The starting design was a small helical binder that lay against its target, a DUF5017 domain-containing protein from Chitinophaga, using its second and third helices and the loop between them.

Target sequence: MKTVLIILSILTMTVSCKKEPKLDTPDFNLTASSVTFEAGKEGQFDFEGTAGIISFYSGETGFEYAPPGTAGSVNKSVTVKGYSDARPTKFTYTYAAKGTYKAFFVAKNVNIYAGKEVVRAITVTVTD

Starting binder sequence: YSDDDIEDFMYEYAPDLSEEDRDEFESLFRRSLRRNFEPDDVSLSDVEDMFKEFYREFREFKAA

Predicted starting complex, target first:
């Protein structure tokens, strides 16, 4: 009898538990799939939407995006937008060397229980 | 950021929680940061702002 009552109490608690706060997938998009910049000069990326935090990986050596769960990652990002309500529409960055880079913007929404992200790729061609 | 920064935020922004609720919130907050970010991905200012927002969410959850 006590075991049945304990099981029922546990089930009642789980049924009456509050739902966790909703966390939306970031609505963040780049306006282009590729861009061309001049080496040593400030280039601009344009985007729509926003997220809680947005980071940029240029695709240069040491600044390459690795998918979540990759052990030992030491790649660096550049902050596009810190944690705020800001809605920037552009981000500027200077590539030093000519080449072709696979750059990534990583947009994250977070709360105390969860995180959701989108990853947006863009090909950057840097000319002399 | 450091562990000391998070303790300072607990004192400044969450002084009125019971000991049990303080331990719960602190554990959840530290776990959220570790799950979602590499240590260098967020500034101290970002952590502070997240602390304030997550604390508000925690209180709303407890009050509902």
């Amino acid at each position: 009898m006590k075991t049945v009552l304990i099981i029922l109490s546990i089930l009642t608690m789980t049924v009456s538990c509050k739902k966790e706060p909703k966390l939306d997938t970031p609505d963040f998009n780049l306006t282009a799939s590729s861009v061309t910049f001049e080496a040593g000069k400030e280039g601009q990326f344009d985007f729509e939407g926003t997220a809680g935090i947005i980071s940029f990986y240029s695709g240069e050596t040491g600044f390459e995006y690795a998918p979540p769960g990759t052990a030992g990652s030491v790649n660096k990002s550049v902050t596009v937008k810190g944690y705020s309500d800001a809605r920037p529409t552009k981000f500027t960055y200077t590539y030093a060397a000519k080449g072709t880079y696979k750059a990534f913007f990583v947009a994250k929404n977070v709360n105390i229980y969860a995180g959701k992200e989108v990853v947006r790729a863009i090909t950057v061609t840097v000319t002399d | 950021y450091s562990d000391d920064d998070i303790e300072d935020f607990m004192y400044e922004y969450a002084p009125d929680l019971s000991e049990e609720d303080r331990d719960e919130f602190e554990s959840l907050f530290r776990r959220s940061l570790r799950r979602n970010f590499e240590p260098d991905d967020v500034s101290l200012s970002d952590v502070e702002d997240m602390f304030k927002e997550f604390y508000r969410e925690f209180r709303e959850f407890k009050a509902a």

On the binder's second helix, Phe25, Leu28 and Ser32 rested on target Ile112. Ser32 also hydrogen-bonded to the backbone of target Asn111, and the Asn36 backbone to target Lys108. Binder Phe37, in the loop, lay across target Ile53, Lys108 and Val110. On the third helix, Asp46, Asp49, Met50 and Glu53 gathered around target Tyr83, Phe54 covered target Val110 through Ile112, and Phe61 reached target Lys18.

All structures and binding effects described here were computed, not measured. Each mutant was built on, and compared with, the best design up to that point, called the template.

The first mutant changed phenylalanine 25 to methionine, phenylalanine 29 to tryptophan and arginine 35 to methionine, and was predicted to bind worse. Met25 still leaned on target Ile112, Trp29 only grazed it, as Phe29 had, and position 35 lost a faint touch on target Tyr113. These small differences did not reveal the cause.

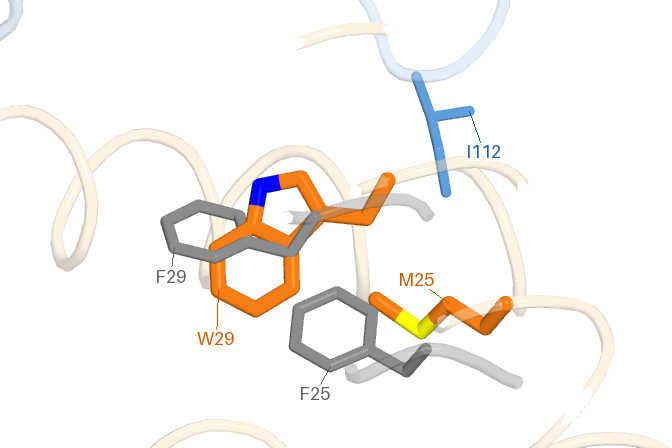
Phenylalanine 25 to methionine and phenylalanine 29 to tryptophan near target Ile112, with old side chains gray, new ones orange and target residues blue. Throughout, dashed lines are the polar contacts of just the one model drawn; the discussion ignores those that don't recur across predictions.

With phenylalanine 54 to glutamine, the modelled interaction was disfavoured. Glutamine stayed against target Asn111 and Ile112 but gave up Val110. Binder Phe58 came onto Ile112, apparently without making up for the lost nonpolar ring.

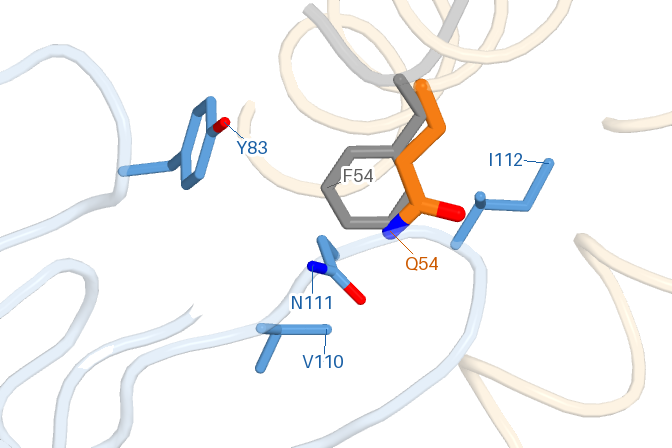
Phenylalanine 54 to glutamine, with target Val110, Asn111 and Ile112.

Changing serine 32 to glycine, asparagine 36 to leucine and glutamate 57 to aspartate loosened the predicted grip. Glycine, having no hydroxyl, lost the bond to target Asn111, and position 36 lost its backbone bond to target Lys108. The whole binder shifted, taking Phe37 off target Lys108 and Val110. No single change could be blamed.

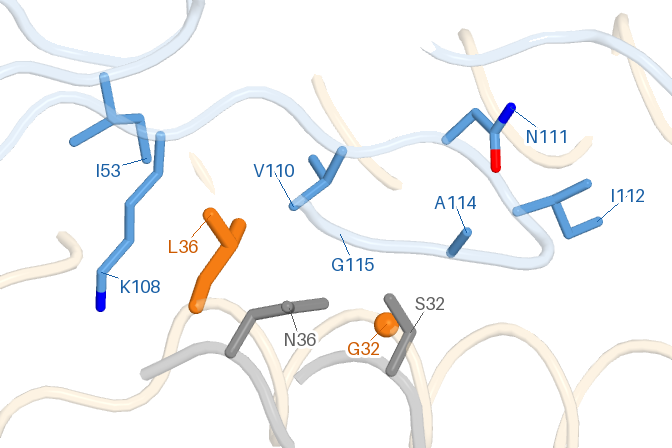
Serine 32 to glycine and asparagine 36 to leucine, with target Ile53, Lys108, Val110 and Asn111.

With glutamate 38 to histidine, the computed complex seemed about as tightly bound as before. Neither side chain at this loop position made lasting contact with the target, so the template was kept.

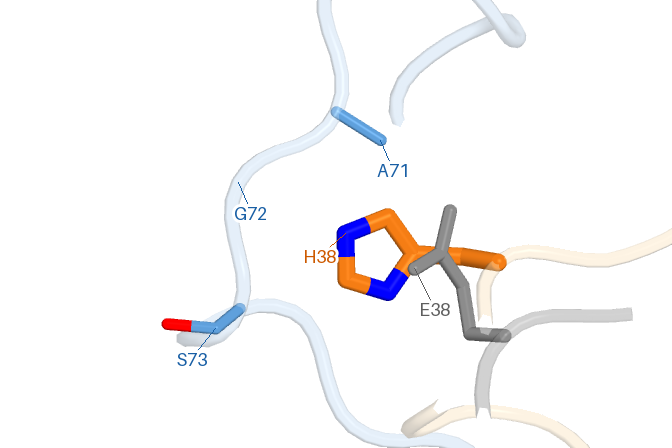
Glutamate 38 to histidine, with target Ala71, Gly72 and Ser73.

As for asparagine 36 to arginine, the binder ended up with weaker predicted binding. Arginine kept the old contacts and reached further, bonding to the backbone of target Tyr113 and Ala114. However, binder Ser32 came off target Ile112, so the longer side chain may have gained its contacts at a neighbour's expense.

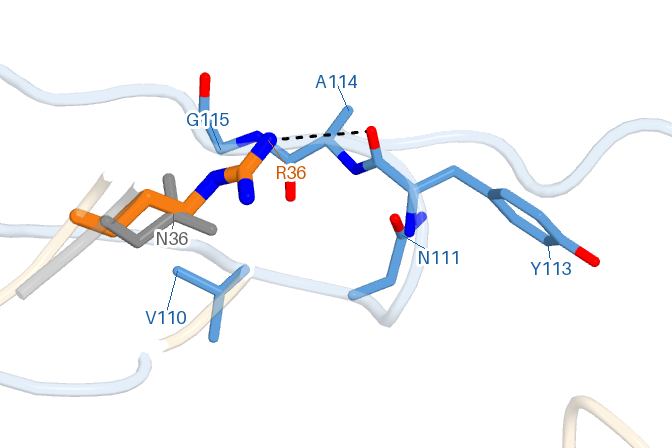
Asparagine 36 to arginine, with target Val110, Tyr113, Ala114 and Gly115.

Under aspartate 46 to glutamate, methionine 50 to histidine and phenylalanine 54 to tryptophan, binding was predicted to be strongly disfavoured. The mutant could not be placed reliably on the target. All the changes enlarged or reshaped contacting side chains on the third helix, which perhaps spoiled its fit from target Tyr83 across to Ile112.

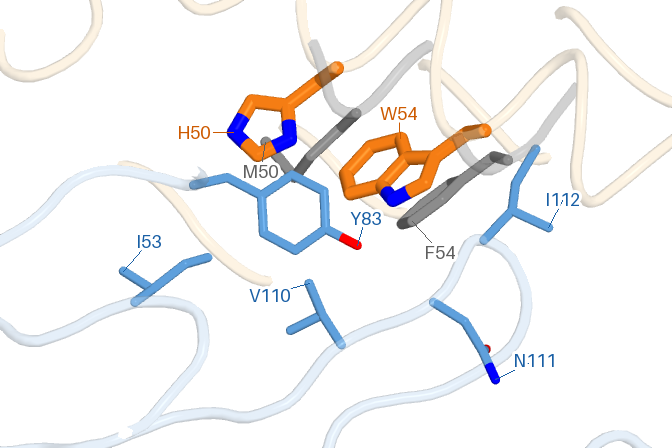
Methionine 50 to histidine and phenylalanine 54 to tryptophan, with target Ile53, Tyr83, Val110 and Ile112.

The predicted grip loosened with aspartate 46 to glutamate, aspartate 49 to leucine and glutamate 53 to aspartate. Glu46 kept the bond to the target Tyr83 backbone and added one to Ser84, but carried its charge close to target Asp85, a likely repulsion. Asp53 bonded to Tyr83, yet the packing of all the changed positions on that residue faded, and binder Phe37 left target Lys108 and Val110.

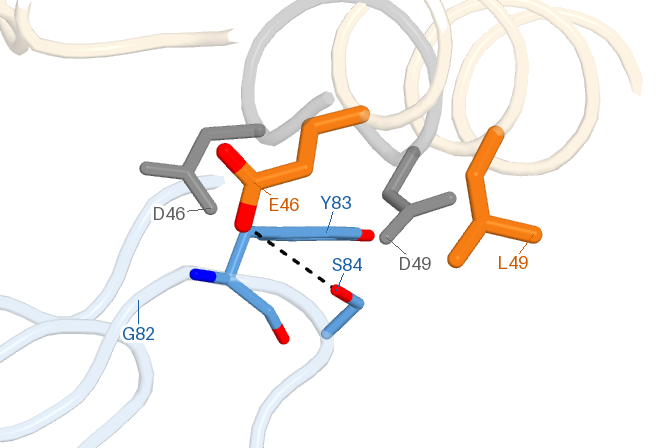
Aspartate 46 to glutamate and aspartate 49 to leucine, with target Gly82, Tyr83 and Ser84.

With aspartate 40 to serine, the modelled complex seemed roughly as tightly bound. Aspartate had made no stable contact from this loop position, and serine merely brushed target Asn75, Lys76 and Ser77. The change was not kept.

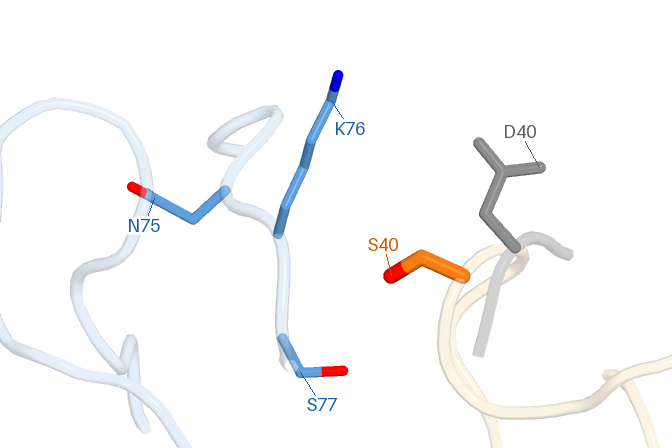
Aspartate 40 to serine, with target Asn75, Lys76 and Ser77.

As for aspartate 46 to isoleucine, the binder was predicted to bind worse. Isoleucine settled on target Ile53 and Thr79 instead of Gly82 and Tyr83, and its side chain could not hydrogen-bond to the Tyr83 backbone. Binder Asp49 took over that bond, but Phe37 lost target Val110. Nonpolar packing seemed a poor substitute for the aspartate.

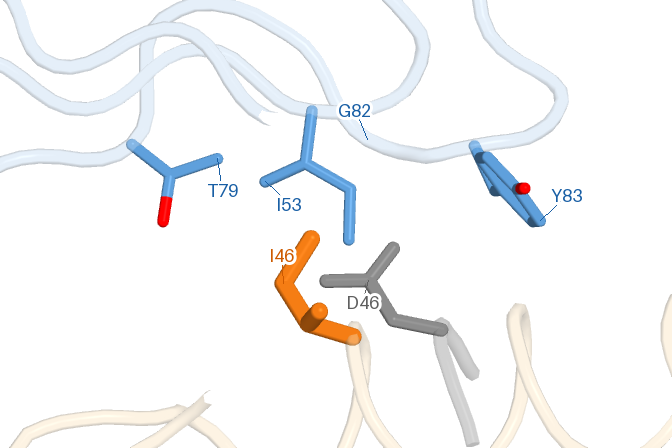
Aspartate 46 to isoleucine, with target Ile53, Thr79, Gly82 and Tyr83.

Under aspartate 46 to threonine, aspartate 49 to phenylalanine and phenylalanine 61 to tyrosine, the computed interaction was heavily disfavoured. No dependable bound arrangement emerged. The mutant had altered both the acidic residues beside target Tyr83 and the ring against target Lys18, and their effects could not be separated.

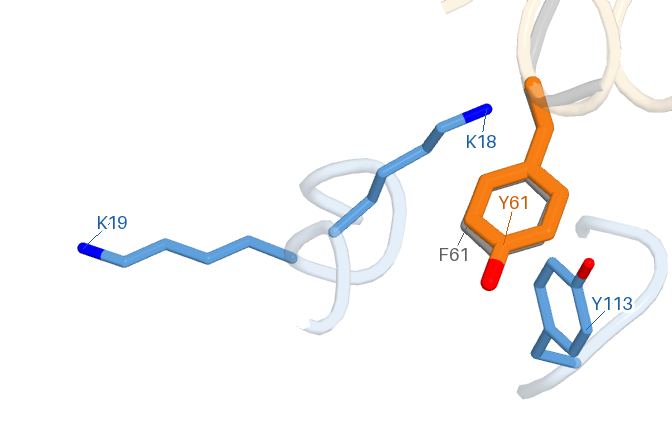
Phenylalanine 61 to tyrosine, with the mutant laid onto the template's pose near target Lys18, Lys19 and Tyr113.

With aspartate 41 to glutamate, the predicted grip tightened greatly. Aspartate had only skimmed target Tyr57 and Ser77. Glutamate, longer by a methylene group, hydrogen-bonded to Tyr57 and formed a salt bridge with target Lys108, while binder Asp40 began bonding to Ser77. The extra reach probably let the same charge meet its partners and anchor the loop. This mutant became the template.

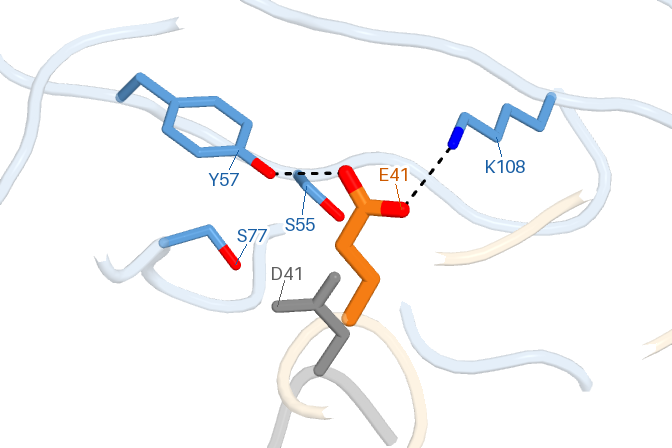
Aspartate 41 to glutamate, with target Ser55, Tyr57, Ser77 and Lys108.

With aspartate 40 to serine, phenylalanine 54 to glutamine and alanine 64 to glutamine, the modelled complex seemed far more tightly bound. Ser40 kept the bonds to target Ser77 and added another through its own backbone. Gln64 replaced a backbone bond to target Lys18 with packing on Lys18 and Lys19 and a bond to the Lys19 backbone. Gln54 again released target Val110, while binder Glu57 engaged target Asn111 and Ile112.

On the starting design, Ser40 alone had been neutral and Gln54 alone unfavourable. The gain might therefore have come from Gln64, from the newly anchored loop, or from the combination. All three changes were carried into the new template.

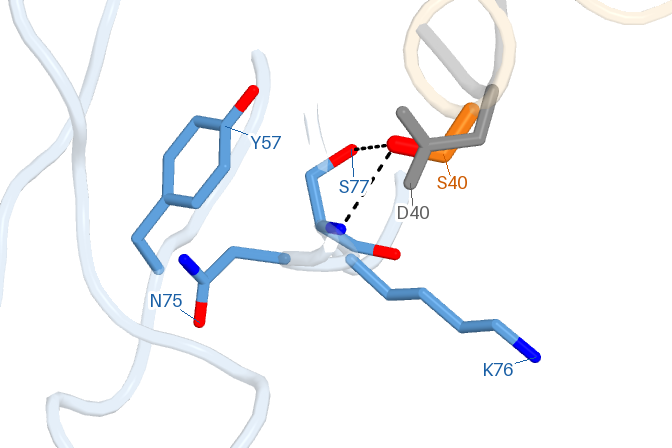
Aspartate 40 to serine, with target Tyr57, Asn75, Lys76 and Ser77.

As for asparagine 36 to methionine, valine 42 to tyrosine and glutamate 53 to aspartate, the binder ended up with far weaker predicted binding. Met36 spread across target Ile53, Tyr83 and Val110 but lost the backbone bond to Lys108. Asp53 bonded to target Tyr83, and Tyr42 found no steady partner. Binder Phe37 came off Lys108 and Val110, as in the Leu36 mutant, hinting that a nonpolar residue at 36 competed with it.

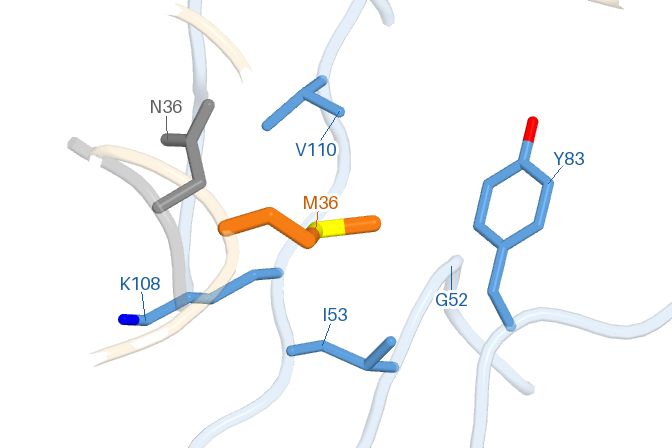
Asparagine 36 to methionine, with the old binder laid onto the new pose beside target Ile53, Tyr83, Lys108 and Val110.

Under glutamate 57 to glutamine, the predicted interaction was essentially unaffected. Glutamine left target Asn111 and the Ile112 backbone to rest on target Pro21, suggesting that the glutamate's contacts were replaceable. The template retained Glu57.

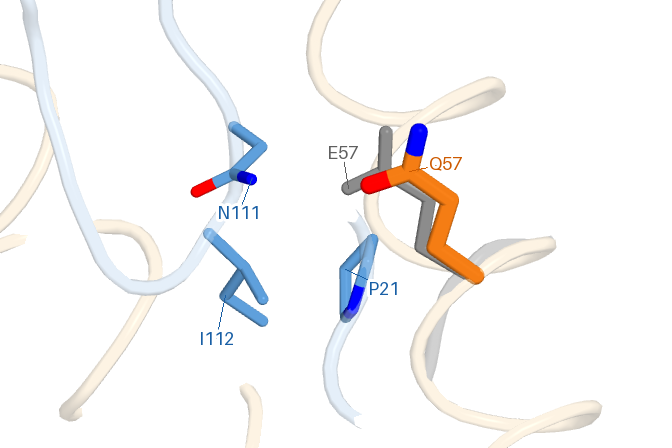
Glutamate 57 to glutamine, with target Pro21, Asn111 and Ile112.

The computed grip loosened with asparagine 36 to lysine. Like arginine, lysine stretched to target Ala114 and Gly115. It also bonded to the backbone of target Asn111, while binder Ser32 lost its own bond there. Again, a long side chain at 36 appeared to displace its neighbour.

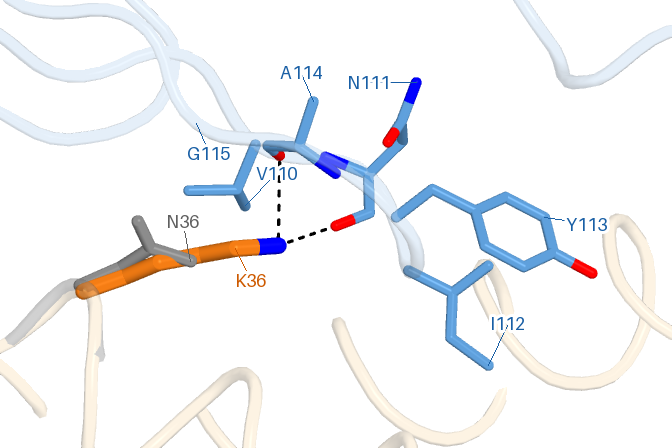
Asparagine 36 to lysine, with target Val110, Asn111, Ala114 and Gly115.

With aspartate 46 to threonine, glutamate 53 to methionine and glutamate 57 to leucine, the modelled complex seemed much more loosely bound. Thr46 kept only target Ile53, losing Gly82 and Tyr83. Met53 stayed on Tyr83, and Leu57 traded the bond to target Ile112 for packing on Pro21 and Tyr113. Losing Asp46 was a plausible cause, given the isoleucine result, but was not isolated here.

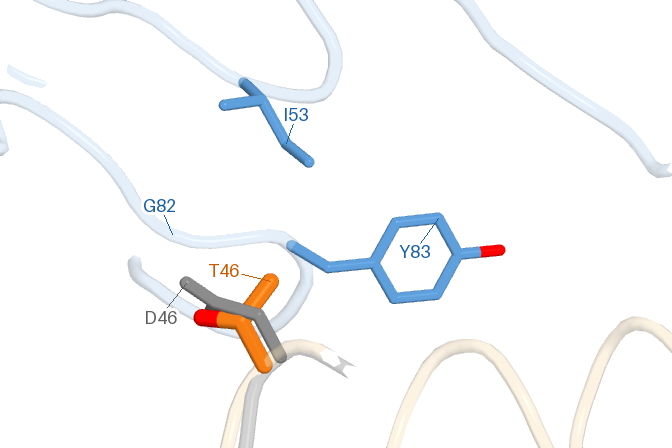
Aspartate 46 to threonine, with target Ile53, Gly82 and Tyr83.

As for phenylalanine 61 to glutamate, the binder was expected to bind worse. The ring had lain against target Lys18, Lys19, Glu20 and Tyr113. Glutamate held only Tyr113, by packing and a hydrogen bond, and formed no salt bridge with the lysines. This patch seemed to suit a broad nonpolar surface more than a charge.

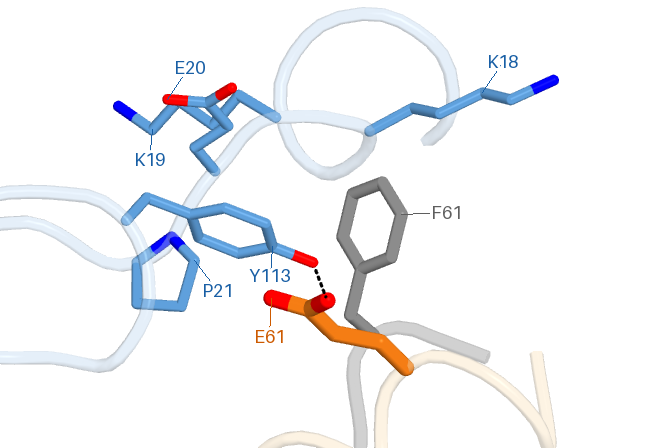
Phenylalanine 61 to glutamate, with target Lys18, Lys19, Glu20 and Tyr113.

Under lysine 62 to arginine, the predicted interaction was disfavoured. Both side chains just brushed target Lys18. Binder Gln64 lost its packing on target Lys19, but the contacts otherwise offered little explanation.

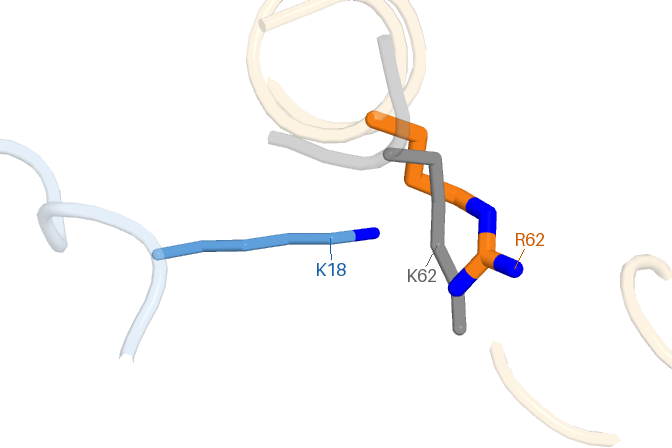
Lysine 62 to arginine, with target Lys18.

The best design overall thus carried Ser40, Glu41, Gln54 and Gln64. It was predicted, with a confidently modelled interface, to bind far better than the start.

Final binder sequence: YSDDDIEDFMYEYAPDLSEEDRDEFESLFRRSLRRNFEPSEVSLSDVEDMFKEQYREFREFKAQ

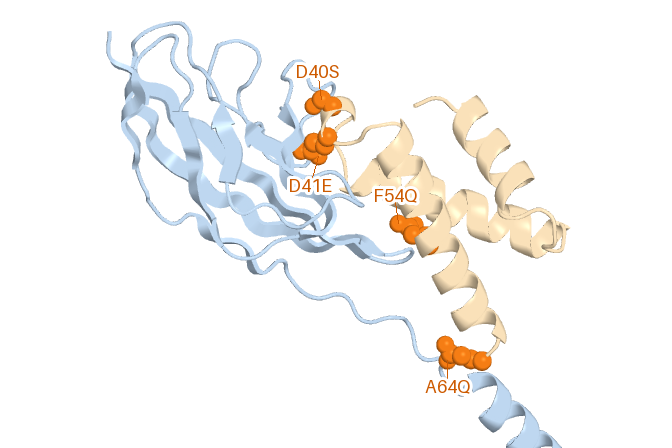
The whole final complex, with the target pale blue, the binder pale orange and the side chains that differ from the start as orange spheres.

For this target, the predictions favoured a binder with glutamate at 41, long enough to reach target Tyr57 and Lys108, and a small hydrogen-bonding residue at 40 beside target Ser77. They favoured a short acid at 46 against the target Tyr83 backbone, a compact polar residue at 36 that left Ser32 and Phe37 undisturbed, and phenylalanine at 61. The best design also kept nonpolar Phe25 and Leu28 on target Ile112, and Met50 on target Ile53 and Tyr83, though none was tested alone. Its glutamines at 54 and 64 were supported only as part of a combination, while positions 38 and 57 each tolerated a polar substitute.

The predictions argued against long side chains at 36, a nonpolar residue at 46, an acid at 61, arginine at 62, and remodelling several residues around target Tyr83 at once. New contacts repeatedly failed to improve predicted binding when they came at the expense of those already holding the binder in place.